# Antibody substitutions against a Bacillota glutathione S-transferase domain protein

A tyrosine near the start of a helix, with a proline beside it and two cysteines close by, marked the binding site. The target was a glutathione S-transferase domain-containing protein from Bacillota, possibly just one domain of it, and the binder was an antibody Fv. All structures and binding effects were computed rather than measured, and may be mistaken.

Target sequence: MTKLELFYKDVCPYCQKVFRFIDKYNLRDKITFTNISSNPADKDRLIEVGGSVQVPCLFIDDKPMYESSDIIEYLKNNLVK

Starting Fv: VH: QVQLVQSGAEVKKPGSSVKVSCKASGYTFLLYFMHWVRQAPGQGLEWMGWIDPEVGTTQYNEKFKGRVTITADKSTSTAYMELSSLRSEDTAVYYCARLGKNHFYWGQGTTVTVSS VL: DIQMTQSPSSLSASVGDRVTITCKASQNVYNLFAWYQQKPGKAPKSLISSATTLQSGVPSRFSGSGSGTDFTLTISSLQPEDFATYFCQQSYSFPITFGQGTKVEIK

In silico complex, binder last:
Amino acid sequence: MTKLELFYKDVCPYCQKVFRFIDKYNLRDKITFTNISSNPADKDRLIEVGGSVQVPCLFIDDKPMYESSDIIEYLKNNLVK
Amino acid sequence: QVQLVQSGAEVKKPGSSVKVSCKASGYTFLLYFMHWVRQAPGQGLEWMGWIDPEVGTTQYNEKFKGRVTITADKSTSTAYMELSSLRSEDTAVYYCARLGKNHFYWGQGTTVTVSS
Amino acid sequence: DIQMTQSPSSLSASVGDRVTITCKASQNVYNLFAWYQQKPGKAPKSLISSATTLQSGVPSRFSGSGSGTDFTLTISSLQPEDFATYFCQQSYSFPITFGQGTKVEIK
Repeated sequence: MTKLELFYKDVCPYCQKVFRFIDKYNLRDKITFTNISSNPADKDRLIEVGGSVQVPCLFIDDKPMYESSDIIEYLKNNLVK
Repeated sequence: QVQLVQSGAEVKKPGSSVKVSCKASGYTFLLYFMHWVRQAPGQGLEWMGWIDPEVGTTQYNEKFKGRVTITADKSTSTAYMELSSLRSEDTAVYYCARLGKNHFYWGQGTTVTVSS
Repeated sequence: DIQMTQSPSSLSASVGDRVTITCKASQNVYNLFAWYQQKPGKAPKSLISSATTLQSGVPSRFSGSGSGTDFTLTISSLQPEDFATYFCQQSYSFPITFGQGTKVEIK
């Protein structure tokens, strides 16, 4: 089972585009949501493992995918069939 | 590919308004924010704000808040920037730009000249 | 707001010279940073994204380095078409801000 973790922050318009897609297709129960605004350790993990502080970032089996448009396309192709 | 085509040059009097259009093609218009950036003669680039064309939300540079309005028309894939109460220091080239992968894709620019 | 300060403001160089332009951010912007080239009467052209990633169609004589607050654009062997103004930009936080520009002129 593919492990999906979406990193986001408070006040993040690009994160909101991904959330709207996730809610449109009822995907919330398939994705772990990690808010880097509320937990410094999660921000550090995003930077260390992901290579950038940029959000949204989707970890797919602990490998980073940046850019909301790429994340939406991945979710569409792999979870919305 | 990504193409942003802007409306033509404008000459305006102080106190008036200008509205610049930006027609987008070559990408999914609703998935990306549209930004506006201006450049006064001999000066650097100055970010004015963005719109999310999907839902119509905006954020403006505080420097321009109250004078700038950014809108989008989904049906024509066109963004607009309107600047009101024009002053001579608003003479500039105005660019629309789409942000992606940490850099902008730019329109060709629209020269706005404000003179009495 | 994050201030982006370029050095130098202008420089004169000959074809074949190695040119180095620096940009300093007033706060950590990580690698959310880009370099642009602009010729008179033209829109800016993206050269480098994410601090170090060369854009498609940009000659390999251009390179970007740095992260955090200190960034460098290098042109290894200046060509006649490289005489232009160069801008840095951060996209870490709003408002998005640009350096004041560096004009590269013929010596």

H: and L: mark the antibody's heavy and light chains, each numbered sequentially, and unprefixed residues belong to the target. The helical part of the site included that tyrosine, Y14, along with P13, K17, R20 and S69 to E73. Loops supplied S52 to Q54 and E67. Each design was compared with the parent sequence, the best one up to that point.

## Design 1: H:D52W/L:Y30F

H:D52 in CDR-H2 formed salt bridges with K17 and R20, while L:Y30 in CDR-L1 rested against I47 and V53. The pair was predicted to destabilize the complex severely. No reliable binding mode emerged. Putting a bulky neutral ring where a carboxylate met basic residues was a plausible cause, though the light-chain substitution may have contributed.

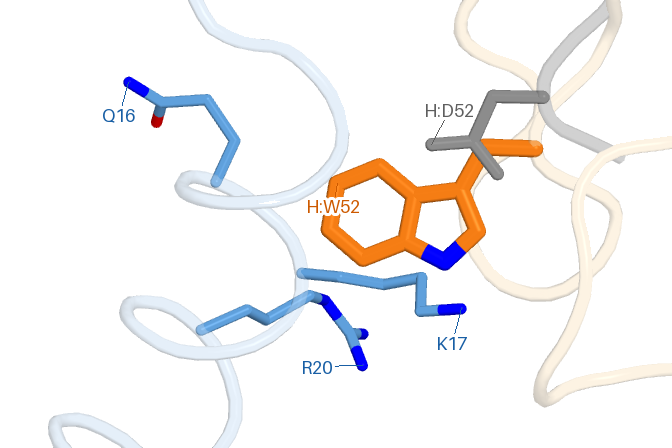
H:D52W near Q16, K17 and R20, with the old side chain gray, the new one orange and target residues blue. Only one of the repeated predictions is pictured each time, with dashes for its possible hydrogen bonds; some don't hold up in repeat predictions, and the text doesn't count them.

## Design 2: L:N31A

L:N31 in CDR-L1 was hydrogen-bonded to S52. Predicted affinity rose, and this became the parent sequence. Alanine made no lasting contact, while H:L31 gained one with E73. The contacts did not clearly explain the gain, but the bond to S52 appeared dispensable.

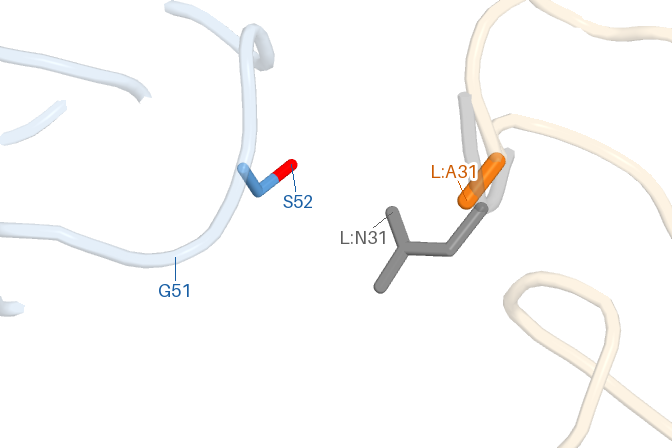
L:N31A beside G51 and S52.

## Design 3: H:T57S/L:L32F

H:T57 in CDR-H2 had no persistent contact, and L:L32 in CDR-L1 lay against V53 and Q54. The result was a large predicted loss. The antibody could not be placed with confidence. Phenylalanine may have crowded the target loop, although the serine was not tested separately.

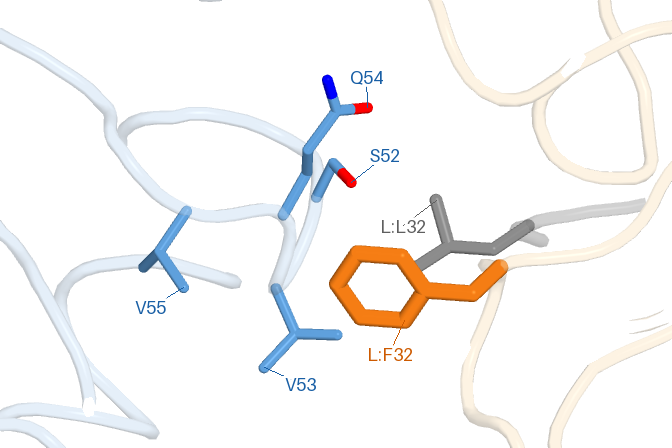
L:L32F beside the stretch from S52 to V55.

## Design 4: H:F33Y/H:K101R

H:F33 in CDR-H1 covered P13 and Y14. H:K101 in CDR-H3 lay along E67 and made a backbone hydrogen bond to it. The design was predicted to bind far worse, and its orientation was uncertain. Both substitutions were conservative, but an added hydroxyl or a broader guanidinium group might not have fitted.

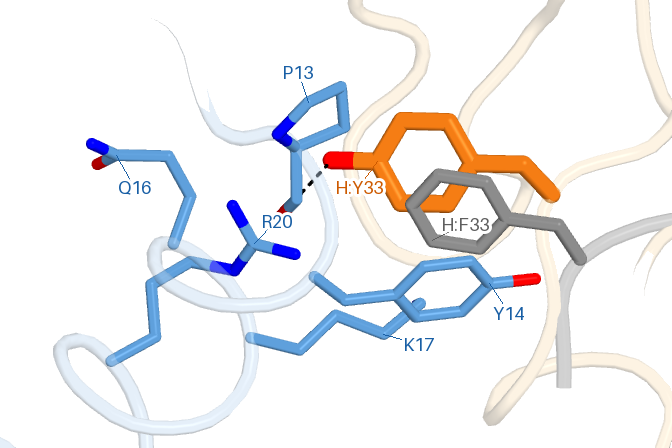
H:F33Y among P13, Y14, Q16, K17 and R20.

## Design 5: L:L32I

The leucine against V53 and Q54 was replaced by its isomer. Predicted affinity was essentially unchanged, and the parent sequence was kept. Isoleucine only grazed S52 and Q54, suggesting that close contact mattered little here for an aliphatic side chain of this size.

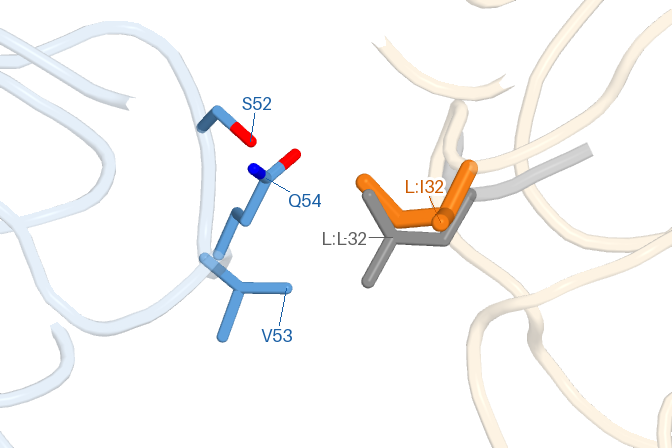
L:L32I next to S52, V53 and Q54.

## Design 6: H:L30Q/H:F33W

In CDR-H1, H:L30 made a backbone hydrogen bond to K17, and H:F33 sat on P13 and Y14. This was expected to be a much weaker binder. The complex had no dependable geometry. Glutamine could in principle keep a backbone bond, so the larger indole was the likelier, though unproven, cause.

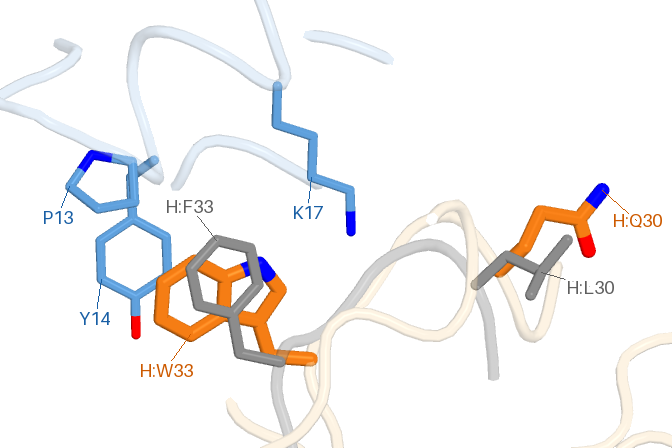
H:L30Q and H:F33W with P13, Y14 and K17.

## Design 7: H:Y32W/H:L99R

H:Y32 in CDR-H1 touched S69 and hydrogen-bonded to it, while H:L99 in CDR-H3 brushed Y14. Predicted affinity fell sharply, leaving no trustworthy contacts to inspect. Either the bulkier ring or a partly buried charge near Y14 could have been responsible.

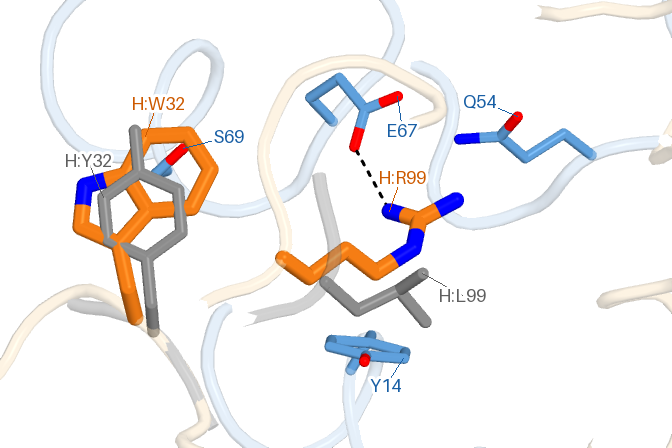
H:Y32W and H:L99R with Y14, Q54, E67 and S69.

## Design 8: H:L31I/H:K101I

H:L31 in CDR-H1 nestled against S69, I72 and E73, and H:K101 lay along E67. A large predicted loss followed, with no well-defined complex. Branching near the backbone may have disturbed either loop, and the lysine's positive charge beside an acidic residue was also gone.

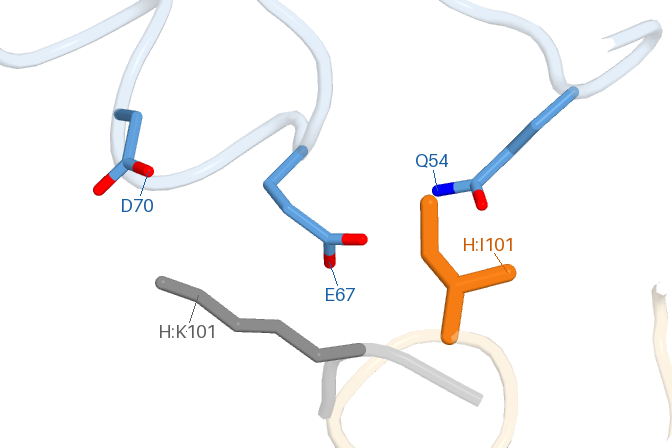
H:K101I overlaid on the parent's pose, near Q54, E67 and D70.

## Design 9: H:F33W/H:E54R

H:F33 contacted P13 and Y14, and H:E54 in CDR-H2 paired with K17 and R20. The substitutions were predicted to destabilize the complex greatly. Its arrangement was unresolved. Arginine would be expected to repel the basic helix, but the tryptophan, shared with design 6, might have been enough alone.

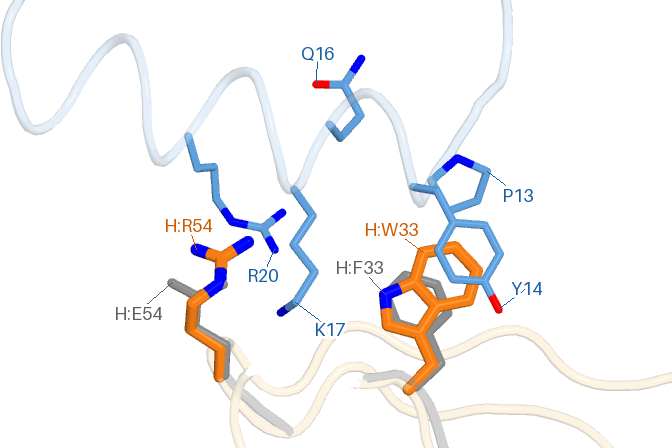
H:F33W and H:E54R overlaid on the parent's pose, with P13, Y14, Q16, K17 and R20.

## Design 10: H:D52S/L:F94Y

H:D52 lay against K17 and bridged to both K17 and R20, while L:F94 in CDR-L3 touched P13. The design was predicted to bind much worse and had no credible docking position. As in design 1, the carboxylate had been removed. This pointed to charge rather than size, although each design carried a second substitution.

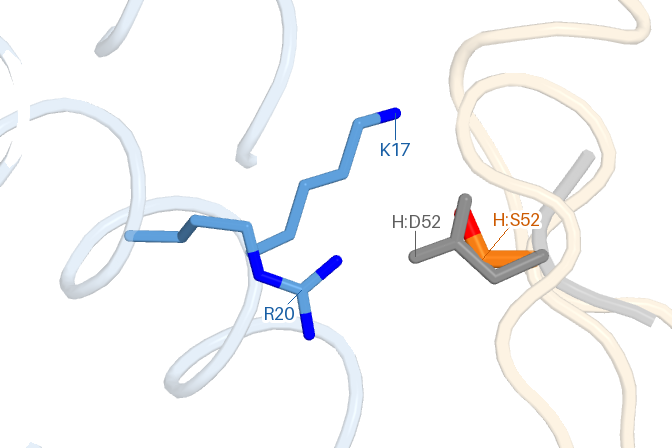
H:D52S facing K17 and R20.

## Design 11: H:G100A/L:L32Y

H:G100 in CDR-H3 only skimmed E67, and L:L32 met V53 and Q54. Predicted affinity dropped steeply, and the placement was unreliable. Together with designs 3 and 5, this suggested that L:32 tolerated an aliphatic residue but not a ring. The alanine's effect remained unknown.

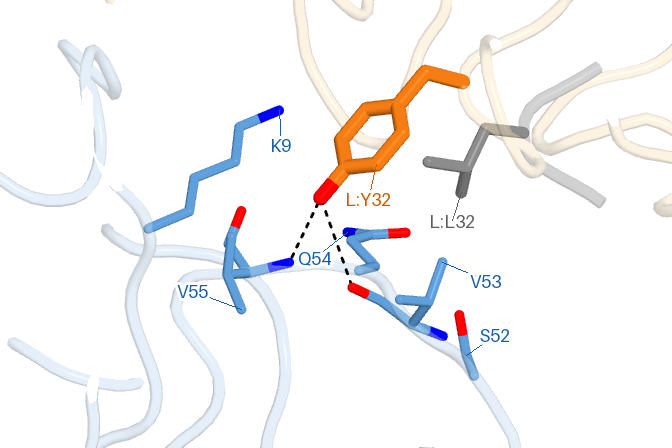
L:L32Y with K9 and residues S52 to V55.

## Design 12: H:E54D/H:V55D

In CDR-H2, H:E54 formed salt bridges with K17 and R20, and H:V55 leaned on R20. The pair was predicted to stabilize the complex and became the parent sequence.

The shorter H:D54 hardly reached K17, but H:D55 kept the contact with R20 and added a salt bridge. Elsewhere, H:L99 and L:F94 closed in on Y14, and L:Y92 gained a backbone hydrogen bond to K9. A better-placed charge and tighter enclosure of Y14 may both have helped, though neither substitution was isolated.

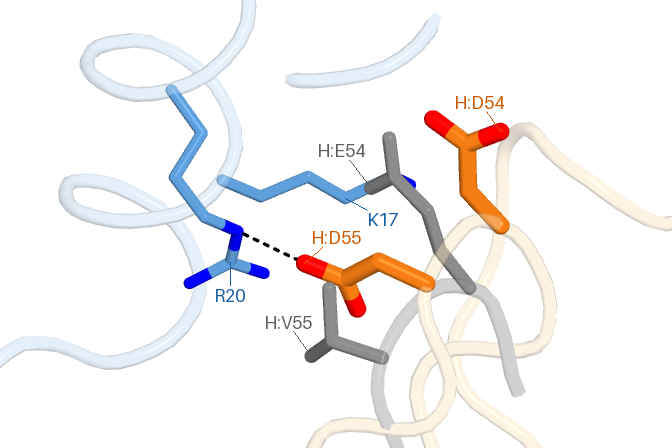
H:E54D and H:V55D beside K17 and R20.

## Design 13: H:H35Y/L:Y92R

H:H35 in CDR-H1 hydrogen-bonded to Y14. L:Y92 in CDR-L3 rested on V53 and made the backbone bond to K9. The expected result was a far weaker binder, and no convincing pose was found. Tyrosine may have been too long for the space by Y14, or arginine unwelcome near K9 and K43.

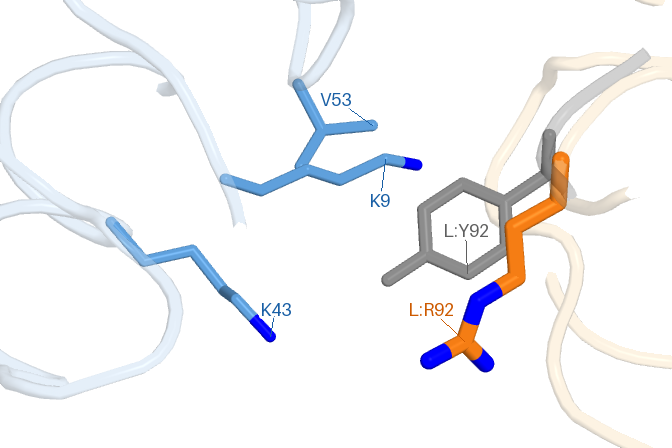
L:Y92R overlaid on the parent's pose, near K9, K43 and V53.

## Design 14: H:Y32L

H:Y32 lay against S69 and shared a hydrogen bond with it. Replacing it gave a predicted loss. Leucine still touched S69, but without the bond. The tyrosine's flat ring, its hydrogen bonding or both probably suited this spot better.

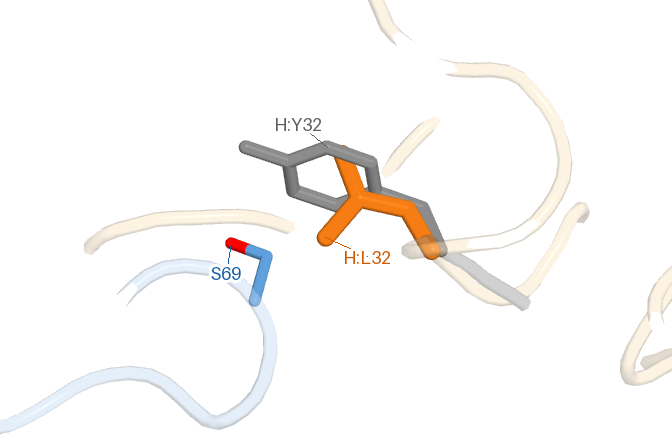
H:Y32L next to S69.

## Design 15: H:D54E/H:G100Y

H:D54 was at the edge of contact with K17, as was H:G100 with E67. This design was expected to be a much stronger binder and became the parent sequence.

The restored H:E54 now formed a salt bridge with K24. H:Y100 lay across E67 and D70 and hydrogen-bonded to D70. Filling the space beside the glycine and reaching farther along the basic helix were both plausible reasons, and their shares could not be separated. The predicted gain came despite H:L31 leaving S69 and H:Y32 losing its hydrogen bond there, so that bond did not seem essential.

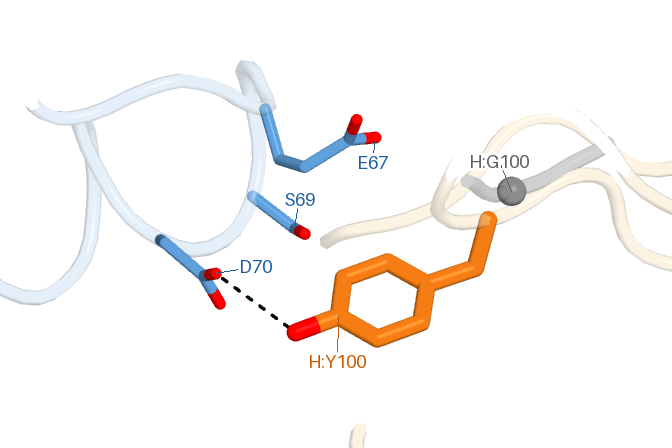
H:G100Y with E67, S69 and D70.

## Design 16: H:L31F/H:F33V

H:L31 contacted I72 and E73, while H:F33 spanned P13, Y14 and K17. Predicted affinity fell by a wide margin.

H:F31 made only glancing contact with Y14, K17 and S69. H:V33 stayed on P13 and Y14, adding a backbone hydrogen bond to Y14, but lost K17. H:H35 and H:L99 lost their contacts with Y14, and H:Y100 left E67. Polar contacts returned from H:Y32 to S69 and from H:E54 to K17 and R20, apparently without making up for the looser packing.

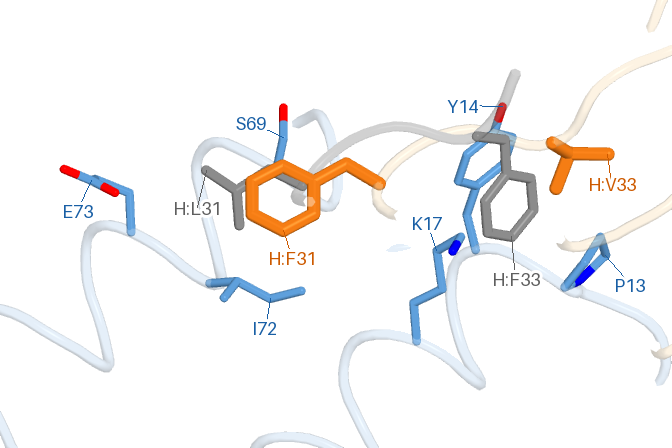
H:L31F and H:F33V with P13, Y14, K17, S69, I72 and E73.

## Design 17: H:L30F/H:E54L

H:L30 made its backbone hydrogen bond to K17, and H:E54 paired with K24. The design was predicted to bind worse. H:F30 preserved the backbone bond and H:T57 gained contact with R20, but H:L54 merely brushed K17 and K24. Losing the acid beside these lysines was the likelier cause, although the phenylalanine could not be excluded.

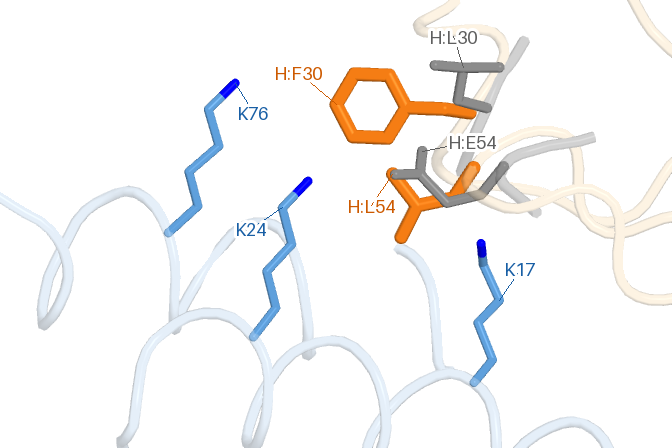
H:L30F and H:E54L with K17, K24 and K76.

## What the target wants from a binder

Design 15 was the best overall. It differed from the start by L:N31A/H:V55D/H:G100Y and was predicted to bind far better, with a confidently modelled interface.

Final Fv: VH: QVQLVQSGAEVKKPGSSVKVSCKASGYTFLLYFMHWVRQAPGQGLEWMGWIDPEDGTTQYNEKFKGRVTITADKSTSTAYMELSSLRSEDTAVYYCARLYKNHFYWGQGTTVTVSS VL: DIQMTQSPSSLSASVGDRVTITCKASQNVYALFAWYQQKPGKAPKSLISSATTLQSGVPSRFSGSGSGTDFTLTISSLQPEDFATYFCQQSYSFPITFGQGTKVEIK

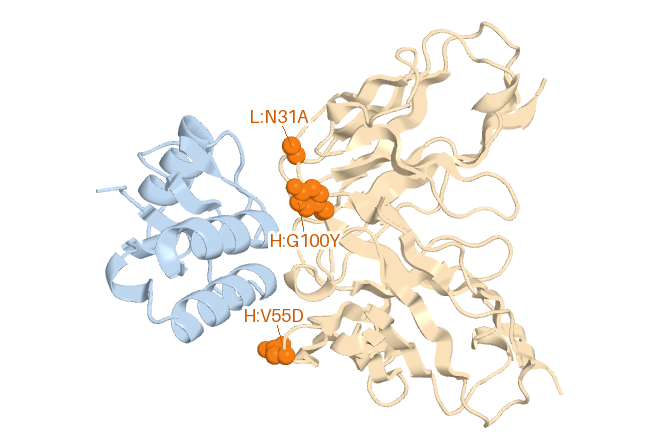
The final complex, with the target pale blue, the antibody pale orange and side chains that differ from the start as orange spheres.

The predictions favored a snug, largely aromatic enclosure for P13 and Y14, built from H:F33, H:W50, H:L99 and L:F94, with H:H35 hydrogen-bonding to Y14. They also favored acids facing the basic helix: H:D52 against K17 and R20, H:D55 against R20, and H:E54 against K24.

Across the site, the preferred arrangement placed H:Y100 over E67 and D70, H:K101 along E67, H:Y32 at S69 and H:L31 against I72 and E73. At the S52 to Q54 loop, alanine outperformed asparagine at L:31 in the predictions, and leucine or isoleucine served at L:32. L:Y30 and L:Y92 covered V53, and H:N102 hydrogen-bonded to Q54.

The predictions argued against removing the acids at H:52 or H:54, resizing H:F33, putting a ring at L:32 or replacing H:Y32 with leucine. Only the last of these was tested alone, so the others remained inferences from paired substitutions.